# Substitutions in a minibinder against a Streptomyces FAD-dependent monooxygenase

The target was an FAD-dependent monooxygenase from Streptomyces.

Target sequence: MKKPEVLIVGAGIAGPALAYWLSQNGYRPTVIEHARQLRSGGSAIVVKGPAIPVADRMGILPQLRGLATRNRSLTLLDPGGRRILQLPLTSDKAPTVEVTRADLSEVLHRSAQTEAEFLFDDTVTALDQDEGGVDVTFRRSAPRRFDLIVGADGMHSTVRRLVFGPERQFASDLGLYGATVPLEPDAIEDPNEMTMLTAPNRMLVLHPSRTTPLAIFTFRAAQLVSCASS

Starting binder sequence: METKEFEIKSGMTKEEIEEKLQEAFDYQLENPDVKLIISDDDDDDSPLTKEEARELRNRLFWVLLFLNRHYGFNFEL

Backbone model:
Amino acid sequence: MKKPEVLIVGAGIAGPALAYWLSQNGYRPTVIEHARQLRSGGSAIVVKGPAIPVADRMGILPQLRGLATRNRSLTLLDPGGRRILQLPLTSDKAPTVEVTRADLSEVLHRSAQTEAEFLFDDTVTALDQDEGGVDVTFRRSAPRRFDLIVGADGMHSTVRRLVFGPERQFASDLGLYGATVPLEPDAIEDPNEMTMLTAPNRMLVLHPSRTTPLAIFTFRAAQLVSCASS
Amino acid sequence: METKEFEIKSGMTKEEIEEKLQEAFDYQLENPDVKLIISDDDDDDSPLTKEEARELRNRLFWVLLFLNRHYGFNFEL
Repeated sequence: MKKPEVLIVGAGIAGPALAYWLSQNGYRPTVIEHARQLRSGGSAIVVKGPAIPVADRMGILPQLRGLATRNRSLTLLDPGGRRILQLPLTSDKAPTVEVTRADLSEVLHRSAQTEAEFLFDDTVTALDQDEGGVDVTFRRSAPRRFDLIVGADGMHSTVRRLVFGPERQFASDLGLYGATVPLEPDAIEDPNEMTMLTAPNRMLVLHPSRTTPLAIFTFRAAQLVSCASS
Repeated sequence: METKEFEIKSGMTKEEIEEKLQEAFDYQLENPDVKLIISDDDDDDSPLTKEEARELRNRLFWVLLFLNRHYGFNFEL
């Protein structure tokens, strides 16, 4: 009869999404976030496949579509800027919605906050687990007891499967590194086309956006050194 | 785990390659749990030089990697 209480550590995208789903499945979620407020900006993310009917059931799909980019193709360029290959990013059979991580996080937070408690500017300082649950000490809030505690960063892949579908490999597993850099608003001429440049060990994508175009870099490290050397 | 293979054959034009990649893209959206394999044949009758073929394979690697990361696809890299 009592709803199990779950503490979720981290509010990004995974935390609010997990909180919403837990609240719909008989749990009482609380999300704790170190930052004073949700982050702004960030890279793009694509809502697709099983995540579309999930977003629809949450009632957030119209908001996401209003915030979406309008990318229609990915065009691969050679170093001289000639078009090599063009891949359409749209499909008649399977819609996608591409938004910034900040926009997705804000929409998810708004959707979850009526069903879940959010504690900003606070963090977990101690855990004491026993047979029936976990006693949690916070930096700012009074100590509380939960039936379960979950790290949203540690659950990022799992929550991603529940909301966005399976993911097999992350970039860090392959010795790959990336950066996303905002560009001036008019830096990309065609707002409907992503372009890609490649080299043997790196790539660059120019990603148009309704608000802030992005340069997305990915590259392979020349030599892997063990983590102990740092 | 279920896999699905899409073959890029020697002699395909740019447009034929684009059509094959579109087929793979559409298939993955309908079948998100299937691992997709983009393969080629080693036909020496290809209109591409060996260097051109290597460059195309490298570029395809980055495209597939980007689709995996950005669109959450499941291509074998």

All structures and binding effects were predicted in silico rather than measured.

## 1. Mutant E18D+L21V+R69Q

E18D+L21V+R69Q ranked far below the starting design, and no reliable complex was modelled. Binder Glu18 had hydrogen-bonded to the backbone of target Gln86, Leu21 had rested against target Leu87, and Arg69 had hydrogen-bonded to target Thr218. All three replacements were shorter and may have fallen short of these partners.

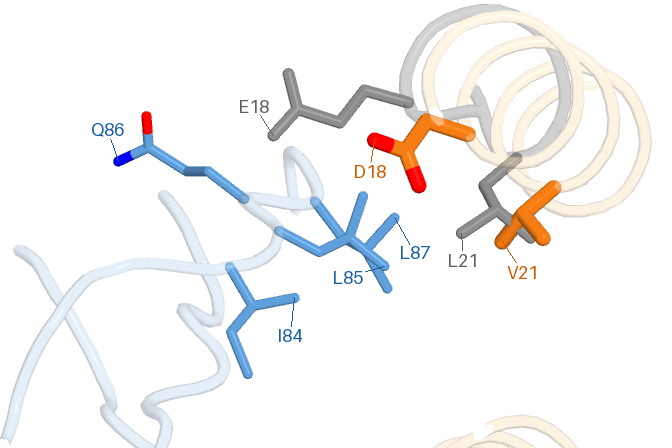
E18D and L21V near target Ile84, Leu85, Gln86 and Leu87, with old side chains in gray, new ones in orange and target residues in blue. Throughout, dashed lines are the polar contacts of just the one model drawn; the text goes by what most predictions agree on, which may be fewer bonds.

## 2. Mutant D33E+L65I

D33E+L65I was predicted to be tolerated, ranking about level with the starting design, which was retained. Binder loop position 33 made no lasting target contact with either acid. In helix 2, Ile65 met target Leu176 as Leu65 had, consistent with a hydrophobic contact that accepts either isomer.

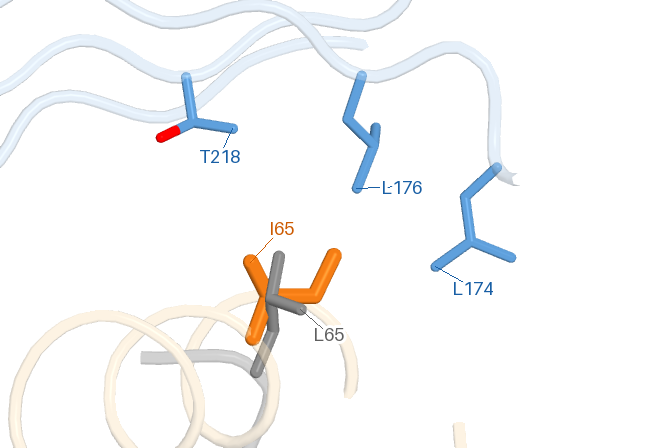
L65I beside target Leu174, Leu176 and Thr218.

## 3. Mutant R59Q+L67Y

R59Q+L67Y outperformed the starting design in silico and became the best design so far. Binder Gln59 kept the contact with target Leu76 but lost that with Ile84. Binder Leu67 had only grazed target Leu89, whereas Tyr67 lay against target Pro88 and hydrogen-bonded to its backbone. Binder Phe25 also gained contacts with target Pro88, Thr90 and Ser91. A better fit to this loop may explain the gain, although neither substitution was tested alone.

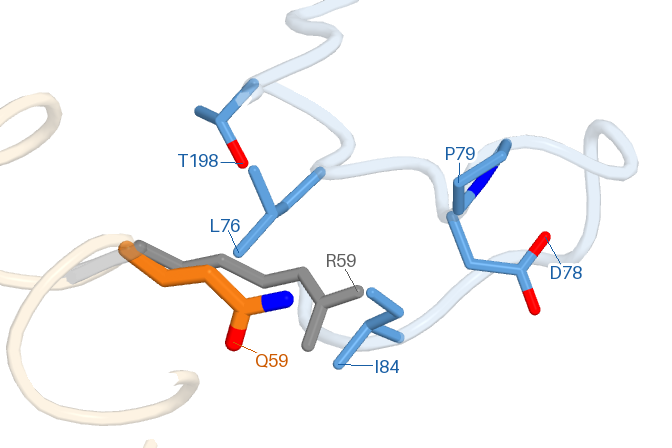
R59Q near target Leu76, Ile84 and Thr198.

## 4. Mutant L29K+V63L

L29K+V63L ranked far lower than the best design so far. Binder Leu29 had nestled among target Lys48, Ala94 and Thr96, but Lys29 only brushed target Ser91, perhaps because a positive charge was unwelcome near Lys48. Binder Leu63 kept target Leu87 and added Leu74. Elsewhere, binder Gln22 lost its hydrogen bond to the target Thr90 backbone, and Phe25 left target Pro88 and Leu89.

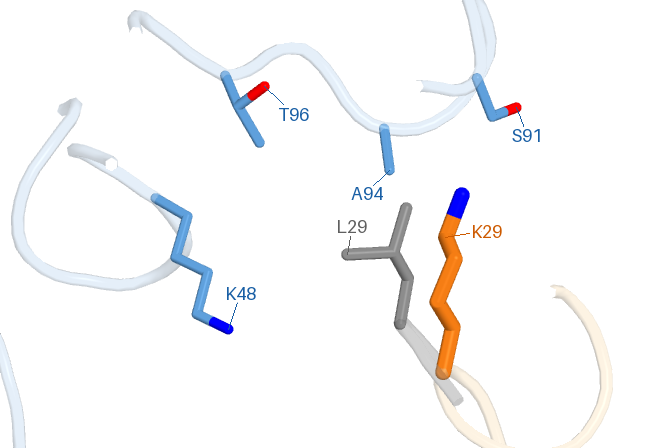
L29K near target Lys48, Ser91, Ala94 and Thr96.

## 5. Mutant L29K+H70K

L29K+H70K was computed to be highly unfavorable and gave no dependable binding mode. Besides binder Leu29, it removed His70, which had hydrogen-bonded to target Glu98. Lysine can pair with glutamate in principle, but nothing suggested that it compensated here.

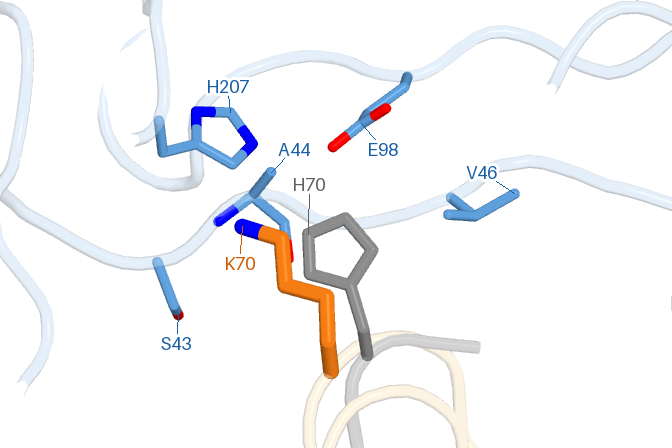
H70K near target Val46, Glu98 and His207.

## 6. Mutant Q22F+D26Y

Q22F+D26Y left the ranking essentially unchanged and was not adopted. Binder Phe22 stayed against target Pro88 but could not make the Gln22 hydrogen bond to the Thr90 backbone. Binder Tyr26 exchanged a hydrogen bond to target Ser91 for contacts with Pro88 and Ser91, and binder Glu18 lost its bond to target Gln86. The added aromatic surface may have offset the polar losses.

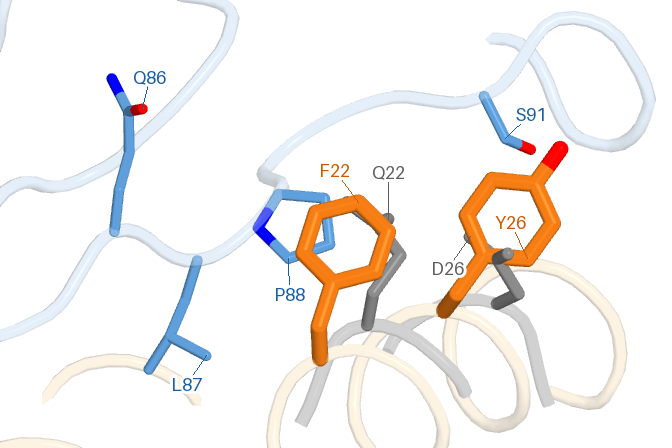
Q22F and D26Y near target Pro88 and Ser91, with the old binder superimposed on the new pose.

## 7. Mutant Q59R+F61L

Q59R+F61L was predicted to be neutral, so the best design so far stood. The restored binder Arg59 regained target Ile84 and hydrogen-bonded to Thr198, while Leu61 lost the marginal contact of Phe61 with target Arg220. The extra arginine contacts brought no net benefit. This pointed to Tyr67 as the likelier source of the gain in mutant 3, although F61L clouded the comparison.

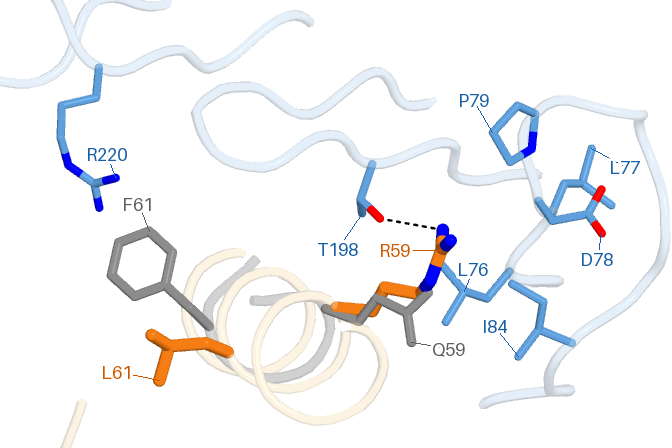
Q59R and F61L near target Leu76, Ile84, Thr198 and Arg220.

## 8. Mutant K14N+V63I+R69M

K14N+V63I+R69M was predicted to be advantageous and became the best design so far. Binder Lys14 had leaned on target Ile84 and Leu85; Asn14 kept Leu85 and hydrogen-bonded to the Ile84 backbone, a natural role for a short amide beside a strand. Binder Ile63 met target Leu87 as valine had, and Met69, like the arginine before it, was peripheral. Binder Phe66 gained target Met203. The new hydrogen bond and closer hydrophobic fit were both plausible contributors.

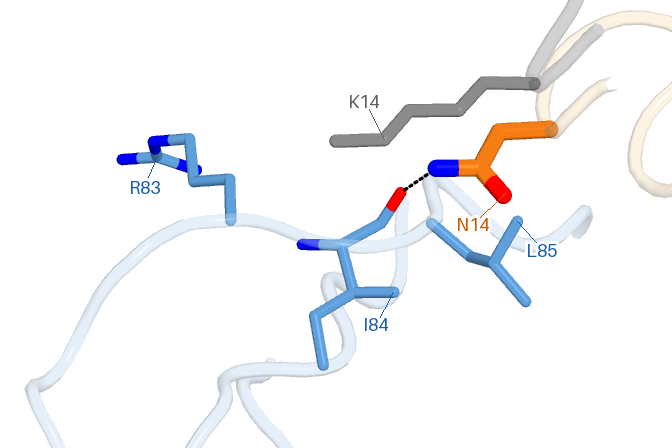
K14N beside target Arg83, Ile84 and Leu85.

## 9. Mutant N14L+W62V+I63M

N14L+W62V+I63M underperformed by a wide margin in silico. Binder Trp62 had fitted among target Leu176, Thr198, Asn201, Arg202, Met203 and Thr218 and hydrogen-bonded to the Ala199 backbone. Val62 reached only Thr198 and Met203, probably leaving this pocket underfilled. Binder Leu14 lost the hydrogen bond to target Ile84, and Asn58 lost its own to target Ala199. An added contact between binder Met63 and target Leu85 did not compensate.

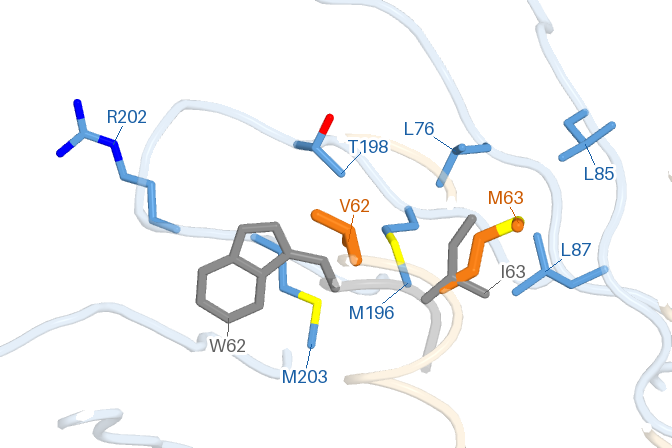
W62V and I63M near target Leu85, Leu87, Thr198 and Met203.

## 10. Mutant F25W+L29M+F66K

F25W+L29M+F66K was predicted to be severely damaging, and its placement on the target was uncertain. Binder Phe66 had occupied a hydrophobic patch formed by target Leu74, Leu89, Met194, Met196, Met203 and Val205, where burying a lysine would probably be costly. The Phe25 and Leu29 contacts of binder helix 1 were also at stake, so the cause was not isolated.

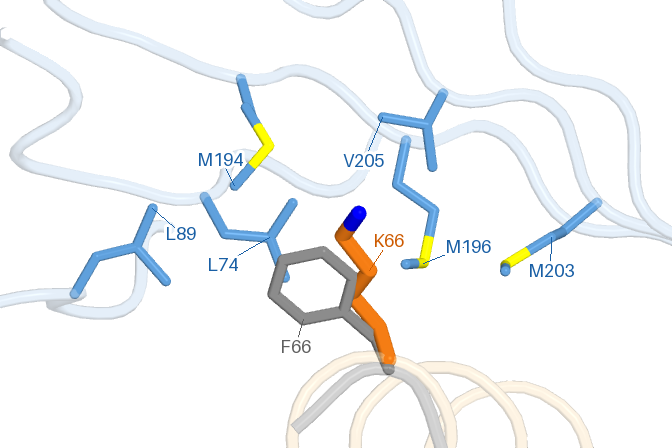
F66K among target Leu74, Leu89, Met194, Met196, Met203 and Val205.

## 11. Mutant D26G+L29V+Q59L

D26G+L29V+Q59L ranked far worse and yielded no credible complex. Binder Asp26 had hydrogen-bonded to target Ser91 and touched Lys93; glycine lacks a side chain and tends to destabilize helices. Val29 may also have been too short for the site that binder Leu29 filled. The effect of placing Leu59 beside target Leu76 could not be resolved.

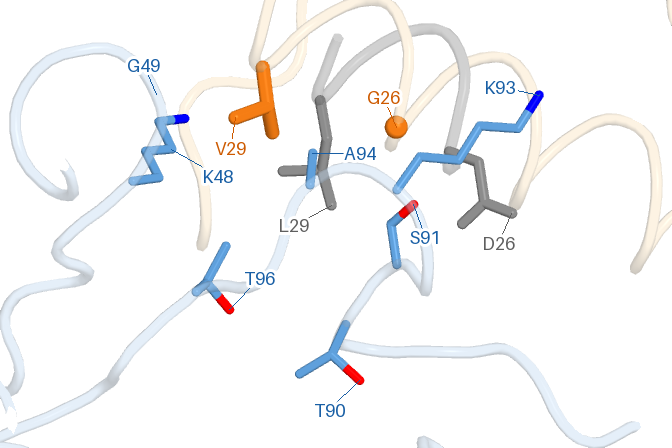
L29V and D26G near target Lys48, Ser91, Lys93, Ala94 and Thr96.

## 12. Mutant L29K+Y67L+H70I

L29K+Y67L+H70I fell far below the best design so far in the ranking. Binder Lys29 hydrogen-bonded to the target Leu89 backbone and touched Ala94, but abandoned Lys48 and Thr96. Binder Leu67 met target Leu87 instead of Pro88, and Ile70 could not hydrogen-bond to target Glu98, although binder Tyr71 now did. Binder Gln22 and Phe25 both lost target Thr90, suggesting a looser hold on that loop.

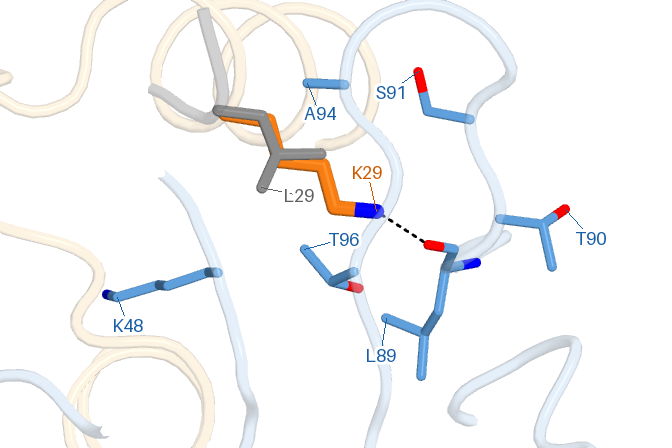
L29K near target Lys48, Leu89, Ala94 and Thr96.

## 13. Mutant E30K+Y67W

E30K+Y67W was computed to be strongly unfavorable. Binder Trp67 only skimmed target Leu87 and Pro88 and lost the hydrogen bond made by Tyr67, suggesting that an aromatic ring alone was insufficient. Binder Lys30 made fuller contact with target Lys93 than glutamate had, but brought like charges together. Either change could have been responsible.

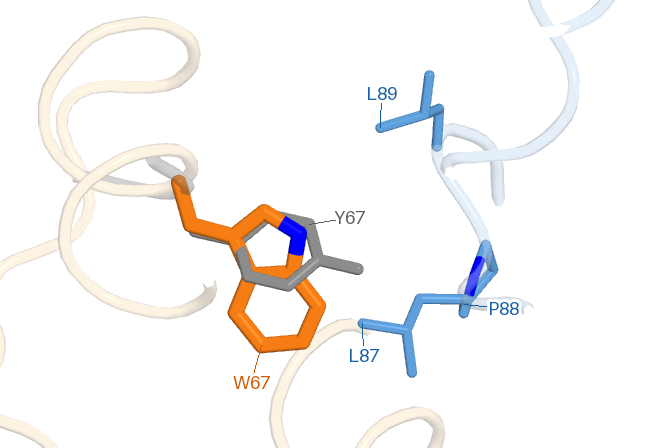
Y67W beside target Leu87, Pro88 and Leu89.

## 14. Mutant W62Q+I63R

W62Q+I63R ranked far lower, with no trustworthy model of the complex. Glutamine could not be expected to fill the pocket of binder Trp62, and arginine introduced a charge where Ile63 had met target Leu87. Both changes probably suited this largely nonpolar surface poorly.

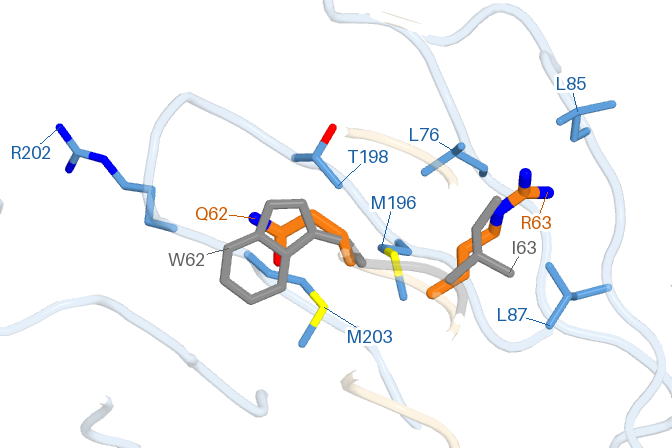
W62Q and I63R near target Leu87, Met196, Thr198 and Met203.

## 15. Mutant W62S+Y67G+M69H

W62S+Y67G+M69H underperformed heavily in silico. Binder Ser62 retained only target Thr198, while Gly67 and His69 made no persistent target contact. Binder Gln22 and Phe25 again lost contacts with the target loop. Removing two aromatic anchors probably mattered more than replacing the peripheral Met69.

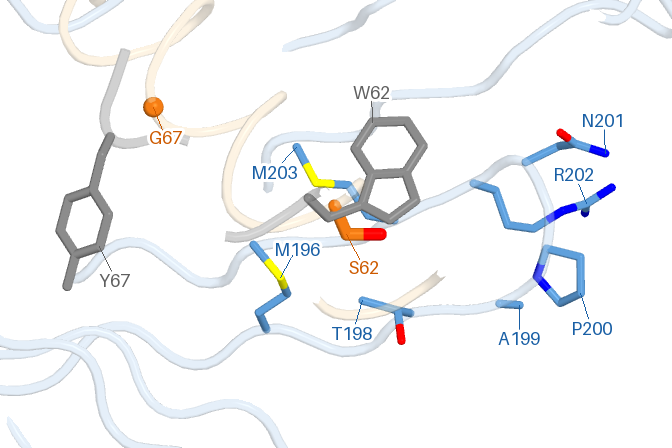
W62S and Y67G, with target Met196, Thr198, Ala199 and Met203.

## 16. Mutant L29D+W62V

L29D+W62V was predicted to be very damaging, and the binder could not be placed with confidence. Each helix lost a well-seated hydrophobic residue. Aspartate might have complemented target Lys48, but any such attraction appeared insufficient with binder Leu29 and Trp62 both gone.

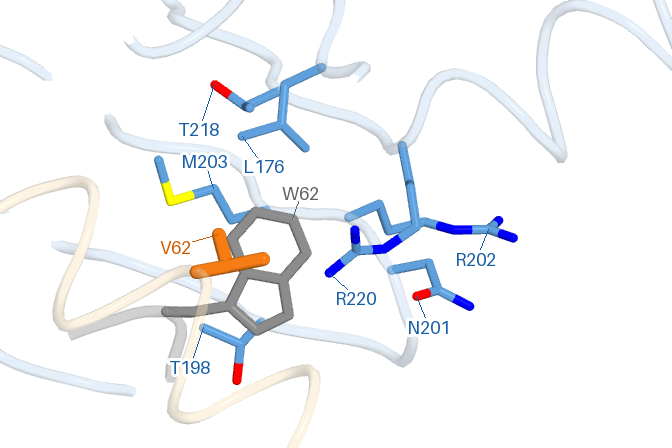
W62V among target Leu176, Thr198, Asn201, Arg202, Met203 and Thr218.

## 17. Mutant L29W+F73Q

L29W+F73Q ranked worse, though by less than the other Leu29 mutants. Binder Trp29 kept target Ala94 and Thr96 and added Ser91, but neither it nor Gln73 retained the contact with target Lys48. Binder Glu30 gained a salt bridge to target Lys93, while Gln22 lost its hydrogen bond to target Thr90. The large ring may have preserved only part of leucine's role.

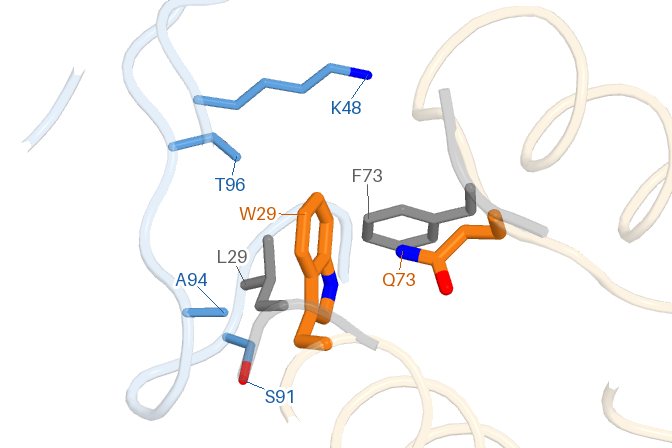
L29W and F73Q near target Lys48, Ser91, Ala94 and Thr96.

## Final design and requirements of the target

Mutant 8 was the best design overall. It carried K14N+R59Q+V63I+L67Y+R69M, ranked far higher than the starting design and had a confidently predicted interface.

Final binder sequence: METKEFEIKSGMTNEEIEEKLQEAFDYQLENPDVKLIISDDDDDDSPLTKEEARELRNQLFWILLFYNMHYGFNFEL

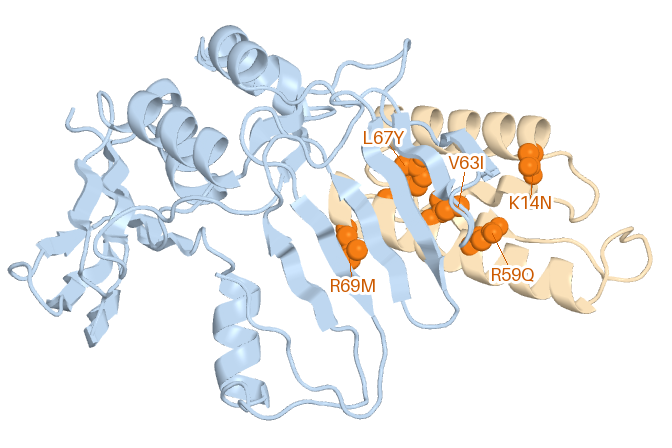
The final complex, with the target in pale blue, the binder in pale orange and side chains that differ from the start as orange spheres.

The predictions favored a hydrophobic center on binder helix 2: Trp62 in the pocket around target Thr198 and Met203, Phe66 on the leucine- and methionine-rich patch, and an aliphatic residue at position 63 against target Leu87. On helix 1, they favored Phe25 along the target loop from Pro88 to Ser91 and Leu29 among target Lys48, Ala94 and Thr96.

Around this center, the preferred design hydrogen-bonded to the target backbone through binder Asn14, Glu18, Gln22, Asn58 and Tyr67, and to target Ser91 and Glu98 through Asp26 and His70. Some change appeared tolerable at binder positions 22, 26, 33, 59, 61 and 65.

The predictions argued against shrinking binder Trp62, replacing Leu29 or Tyr67, and placing a charge at position 63 or 66. Because every mutant combined substitutions, these preferences remain inferences, best supported at positions 29, 62 and 67, where several different replacements all appeared in lower-ranking mutants.